Interviewer: What is the target?

Designer: Phosphopantetheine adenylyltransferase from Bacteroidales, an enzyme of coenzyme A synthesis. The site combines a helical face with neighbouring strands and loops.

Interviewer: The target sequence is: MKRKALFPGSFDPFTAGHLNILRRALTMFDEIVIAVGVNQDKRGFFSMDQRMDIIRQAVRGMDGIEIIKYDNLTIDTCRELGIAHIIRGVRNMLDFENERAIADANRRLAPEIETIIIPTAQEFAHISSSAVRDILKHKGDTSLFLPEGVVLPDRDA

The starting minibinder, 65 residues long, is: MDVEELFEKVGLNLDDITGDDDDSEEWKEQFAALLVANLDAFVEFLKLAAKNKKLRSFYRRQFIY

Backbone model:
Amino acid sequence: MKRKALFPGSFDPFTAGHLNILRRALTMFDEIVIAVGVNQDKRGFFSMDQRMDIIRQAVRGMDGIEIIKYDNLTIDTCRELGIAHIIRGVRNMLDFENERAIADANRRLAPEIETIIIPTAQEFAHISSSAVRDILKHKGDTSLFLPEGVVLPDRDA
Amino acid sequence: MDVEELFEKVGLNLDDITGDDDDSEEWKEQFAALLVANLDAFVEFLKLAAKNKKLRSFYRRQFIY
């Protein structure tokens, strides 16, 4: 029986930090479903299609990965897909406090679903989607924050 | 505690969280922090968000990054 986990997020955009978590999750699971949250278009930096394309570039050549969009609660998506594990990454103790609270609330509502919290490797602890967006707003180089080989879409269109 | 009681405790109402206005992110951060600190309230909030797209959007903005 293949073991599956859900890796939910906004991924605006997917970063080298996210890739680190994904690779570590694949040491524990046979398949990971990356679930990109729908909405926030007025405040999103990249469109849904752009965010999904960035992820496809990042995971090119990797096995066991599916990419979906979702619009309901994370636990509802888990139930629809028959997935009992959620993967989340944390960079620091503030992230952990938030993720622990979310995991506790999810477990109360869906006791069959468990969250696995993975701390990012120290060399990625400064990387976040918001940092990438900040660099882009100032027309800087994001390459050190993105998975190798990822090319961000042109936003002039 | 239900979400309406939580809103009253912080001096907000449900319409404020669902609006498209230029709301201060300070009150949104305060509300998110209260959910983190109060499991019963967080659970009730998620039950409402399961049925309300604007609450789900707030949840994803504040917690799913």

How do they meet?

Designer: Binder helix 3 lies against target Ala105, Arg108 and Leu109, while helix 4 reaches the loops around target Asn39 and Asp71. All structures and outcomes here are computed predictions about the interface, not measurements.

Interviewer: What does p.Val43Glu + p.Ala50Val + p.Arg56Gln do to the binder?

Designer: The modelled interface deteriorates. Glu43 gains a salt bridge to target Arg108 but loses valine's contact with Ala105, and Gln56 loses arginine's hydrogen bond to the target's Asp71 backbone. Either loss could matter. The start remains the incumbent, our running best.

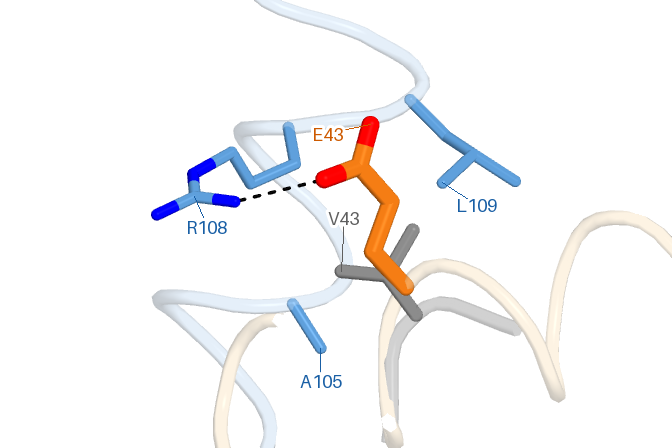
Binder p.Val43Glu, old side chain gray and new orange, with target Ala105, Arg108 and Leu109 in blue. Dashes in these pictures mark polar contacts in a single prediction; the discussion ignores those that don't recur across predictions.

Interviewer: And p.Asp40Pro + p.Phe42Ala + p.Tyr59Arg?

Designer: It deteriorates sharply, leaving no reliable placement. Asp40 normally pairs with target Arg108, and Phe42 covers target Ala101, Ile102 and Ala105. Proline may also disrupt helix 3, but the causes are inseparable.

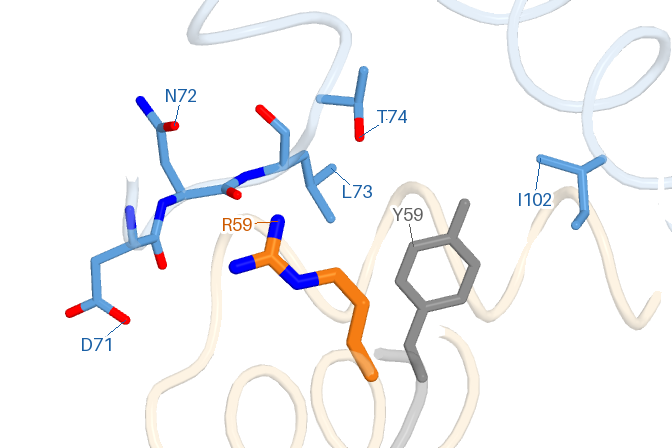
Binder p.Tyr59Arg, overlaid on the earlier pose, near target Leu73, Thr74 and Ile102.

Interviewer: What about p.Leu39Tyr, in helix 3?

Designer: The modelled interface deteriorates. Tyrosine keeps leucine's contacts with target Asp104 and Arg108 but loses Ala105, suggesting that the ring fits less snugly.

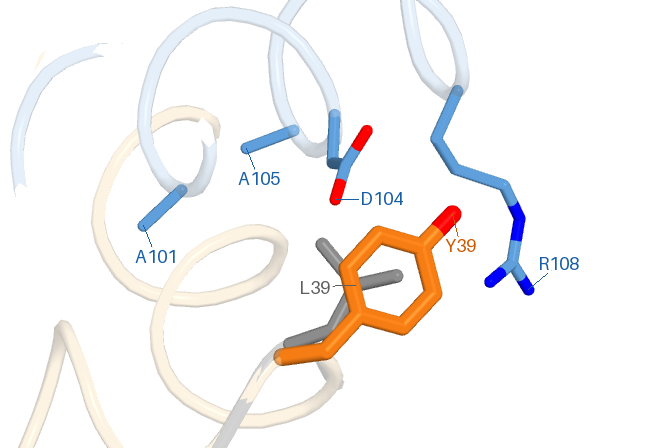
Binder p.Leu39Tyr beside target Asp104, Ala105 and Arg108.

Interviewer: How does p.Lys47Leu + p.Phe58His + p.Tyr65Ser fare?

Designer: Essentially unchanged, so the incumbent stays. Leucine touches target Leu109 as lysine does, while binder positions 58 and 65 hardly engage the target before or after.

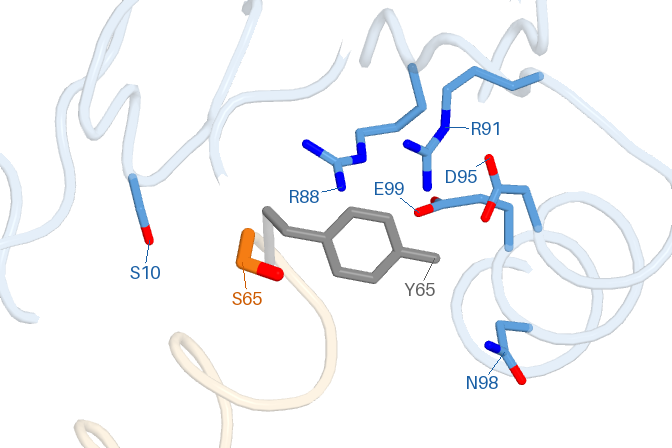
Binder p.Tyr65Ser near target Ser10 and Arg88.

Interviewer: And p.Arg60Phe, in helix 4?

Designer: This improves the modelled interface and becomes the incumbent. Arginine's hydrogen bonds to the target backbone and salt bridge with Asp71 give way to packing against target Gly37, Tyr70 and Asp71. That patch apparently suits an aromatic ring. Binder Tyr59 also gains hydrogen bonds to target Thr74.

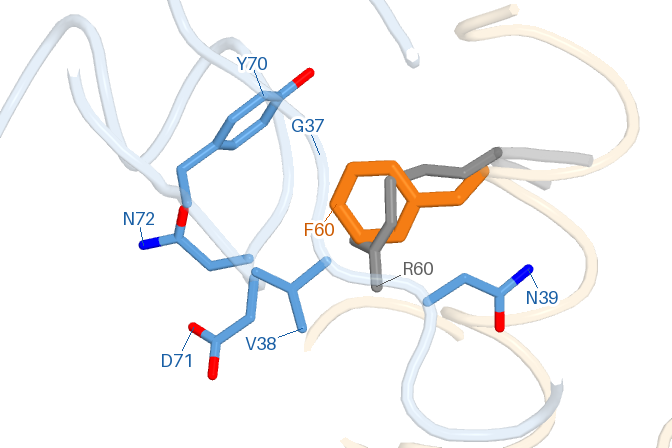
Binder p.Arg60Phe with target Gly37, Tyr70 and Asp71.

Interviewer: What comes of p.Leu39His + p.Ala50Tyr + p.Tyr59Phe?

Designer: A large deterioration, with no trustworthy pose. Phe59 lacks tyrosine's hydroxyl for bonding to target Thr74, Tyr50 may crowd target Leu73, and His39 puts polarity at a packing position. Any could contribute.

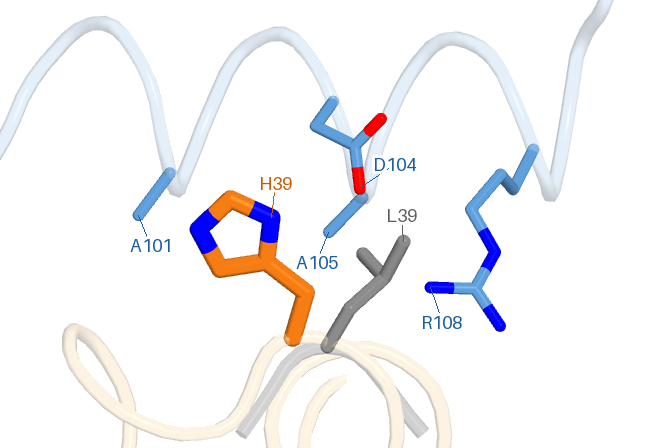
Binder p.Leu39His with target Asp104, Ala105 and Arg108.

Interviewer: What about the charge reversal p.Arg61Asp?

Designer: The modelled interface holds level, and the mutation is not kept. Helix 4 swaps a salt bridge with target Asp41 for one with Lys42, seemingly an even trade.

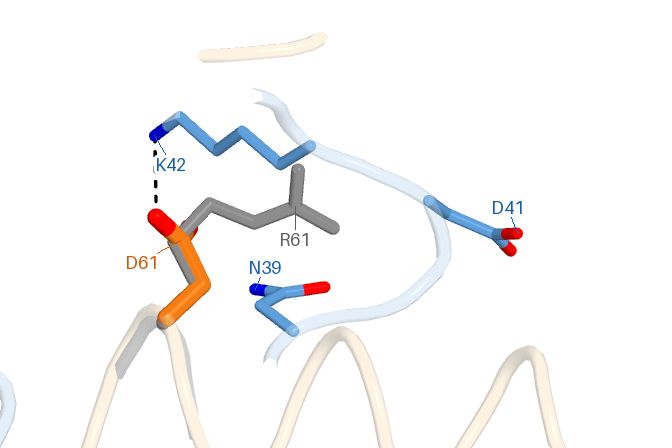
Binder p.Arg61Asp beside target Asp41 and Lys42.

Interviewer: And p.Ile64Asp, in the tail?

Designer: No appreciable change, so isoleucine stays. Its packing on target Gly9 and backbone bond to Ser10 give way to an aspartate hydrogen bond with Ser10. That may offset the losses, which include some of binder Tyr59's contacts.

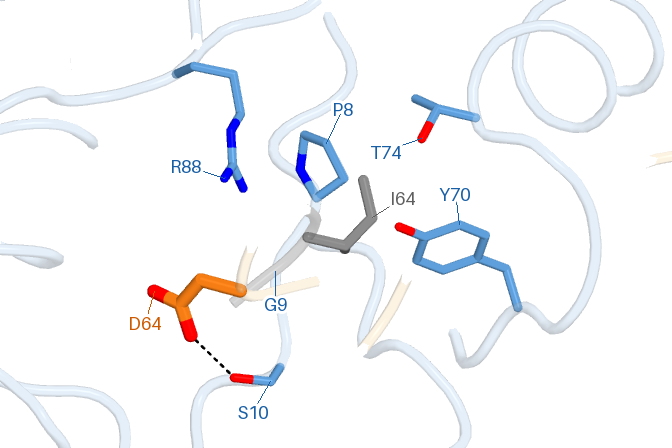
Binder p.Ile64Asp near target Gly9 and Ser10.

Interviewer: How does the round with p.Phe42Met + p.Arg61Asp + p.Tyr65Pro go?

Designer: The modelled interface improves, and all three carry forward. Met42 retains target Ile102 and Ala105 but not Ala101, Asp61 pairs with target Lys42, and Pro65 loses a backbone bond to target Arg88. These contacts don't explain the gain. Since p.Arg61Asp alone is neutral, the other mutations or the combination probably matter.

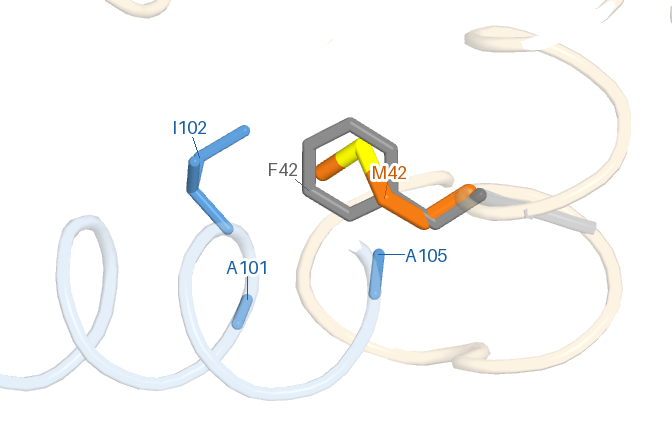
Binder p.Phe42Met with target Ala101, Ile102 and Ala105.

Interviewer: What of p.Leu46Arg + p.Phe60Ile + p.Ile64Gln?

Designer: The modelled interface deteriorates. Arg46 bonds to target Asn106 but abandons Leu73 and Ala105, and Ile60 keeps only target Asn39 from the ring's broad patch. Gln64 trades target Gly9 and Ser10 for Thr74. The new hydrogen bonds seem not to repay the lost packing.

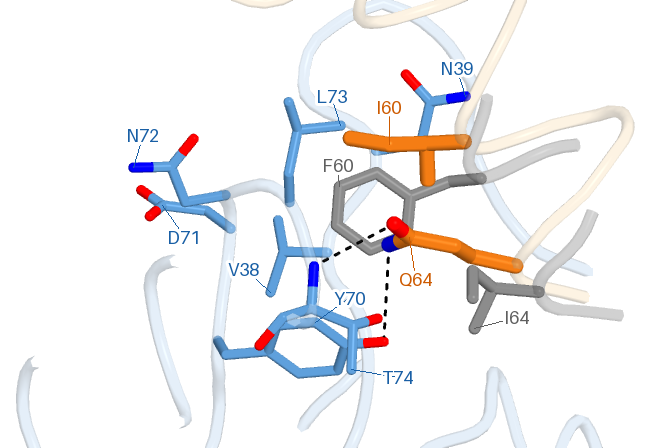
Binder p.Phe60Ile + p.Ile64Gln near target Asn39, Tyr70 and Thr74.

Interviewer: And p.Tyr59Ile + p.Phe60Asp + p.Phe63Leu?

Designer: A steep deterioration. Ile59 loses the bonds to target Thr74, and Leu63 exchanges packing on target Ile102 for a backbone bond to Asn98. Asp60 merely grazes the surface, perhaps too short and repelled by target Asp71.

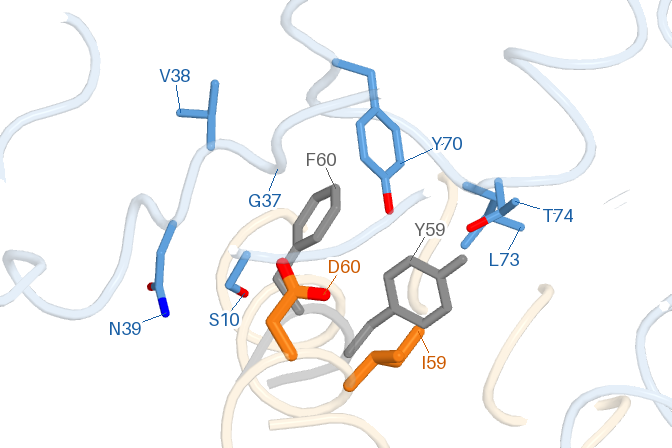
Binder p.Tyr59Ile + p.Phe60Asp near target Val38, Tyr70, Leu73 and Thr74.

Interviewer: What does p.Asp22Pro do?

Designer: It improves the modelled interface greatly and joins the incumbent. Neither residue has a lasting target contact, so contacts offer no explanation. Proline might stiffen this binder loop and help position the helices.

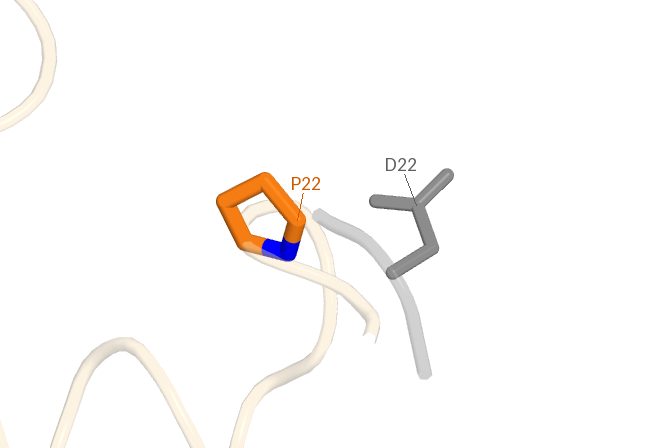
Binder p.Asp22Pro, the old binder overlaid on the new pose, with no target residue close enough to draw.

Interviewer: How about p.Leu39Val + p.Tyr59Gln + p.Ile64Met?

Designer: Here the modelled interface deteriorates. The shorter Val39 misses target Arg108, and Gln59 lets go of target Leu73 and Thr74. Met64 reaches target Pro8 and Arg88 instead of Gly9, apparently without compensating.

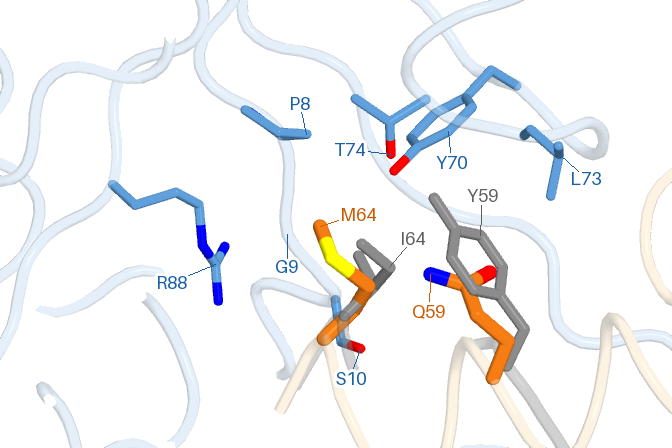
Binder p.Tyr59Gln + p.Ile64Met near target Pro8, Leu73, Thr74 and Arg88.

Interviewer: And p.Arg56Lys, in helix 4?

Designer: About the same, so arginine stays. Lysine preserves the bond to the target's Asp71 backbone and the packing on Asn72, adding a hydrogen bond there. Either long, positive side chain seems to serve.

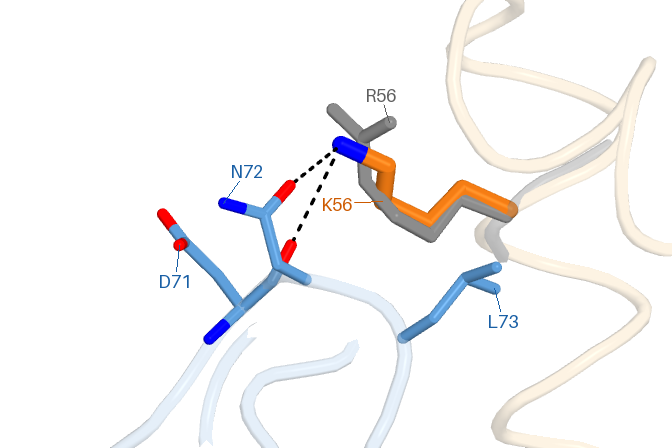
Binder p.Arg56Lys beside target Asp71, Asn72 and Leu73.

Interviewer: What happens with p.Asp2Thr?

Designer: The modelled interface holds steady, and the incumbent stands. Neither residue at this loop position consistently touches the target.

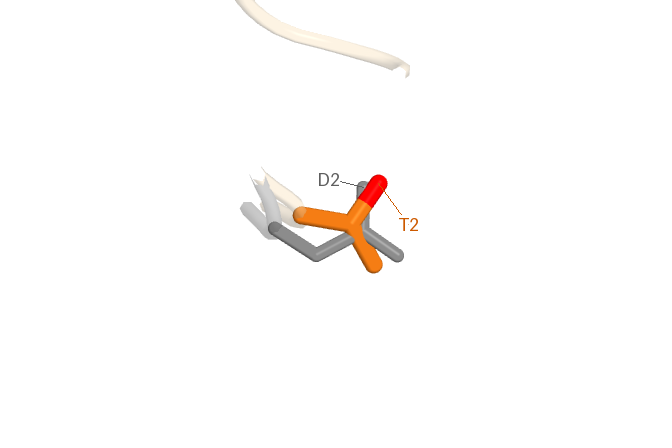
Binder p.Asp2Thr, with no target residue close enough to draw.

Interviewer: And p.Tyr59Arg + p.Phe63Ile + p.Ile64Thr?

Designer: The modelled interface deteriorates severely, and the binder shifts. Arg59 loses the bonds to target Thr74, Ile63 leaves target Ile102 for Asn98 and Arg88, and Thr64 leaves target Gly9 and Ser10 for His18. Binder Ser57 also releases target Asn39. No single mutation can be blamed.

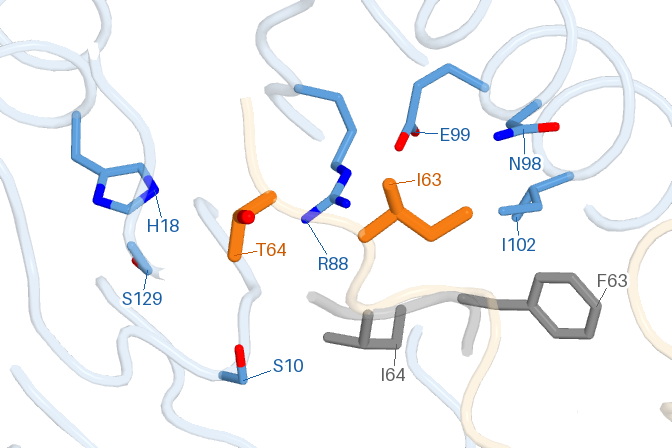
Binder p.Phe63Ile + p.Ile64Thr, the old binder overlaid on the new pose, near target Ser10, His18, Asn98 and Ile102.

Interviewer: Which design comes out best?

Designer: The one carrying p.Asp22Pro + p.Phe42Met + p.Arg60Phe + p.Arg61Asp + p.Tyr65Pro. Its interface is confidently modelled and greatly improved over the start.

Its sequence is: MDVEELFEKVGLNLDDITGDDPDSEEWKEQFAALLVANLDAMVEFLKLAAKNKKLRSFYFDQFIP

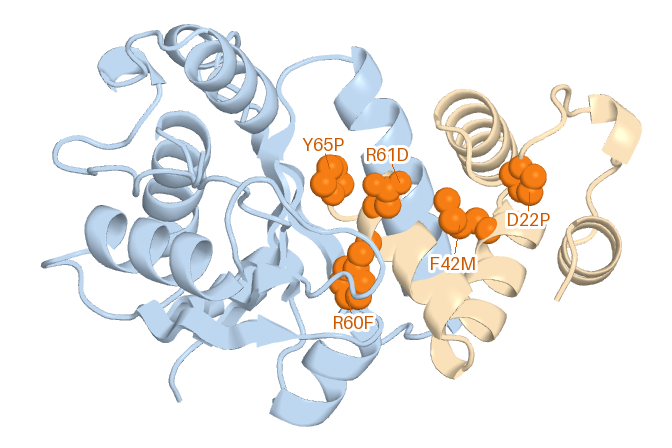
The final complex, target pale blue and binder pale orange, with side chains that differ from the start as orange spheres.

Interviewer: What does this target want from a binder?

Designer: The predictions favor a nonpolar face on binder helix 3, with Leu39, Met42, Val43 and Leu46 around target Ala105, and binder Asp40 pairing with target Arg108.

On helix 4, they favor aromatic Phe60 against target Gly37 and Tyr70, Tyr59 hydrogen bonding to target Thr74, and Phe63 on target Ile102, though the last two change only alongside other mutations. Binder position 56 accepts arginine or lysine, and positions 61 and 64 tolerate aspartate. Away from the interface, proline is favored at binder position 22.

They disfavor tyrosine at binder position 39, and combinations that replace Tyr59, shrink Phe60 or put charges at positions 43 or 46, even when new polar contacts appear.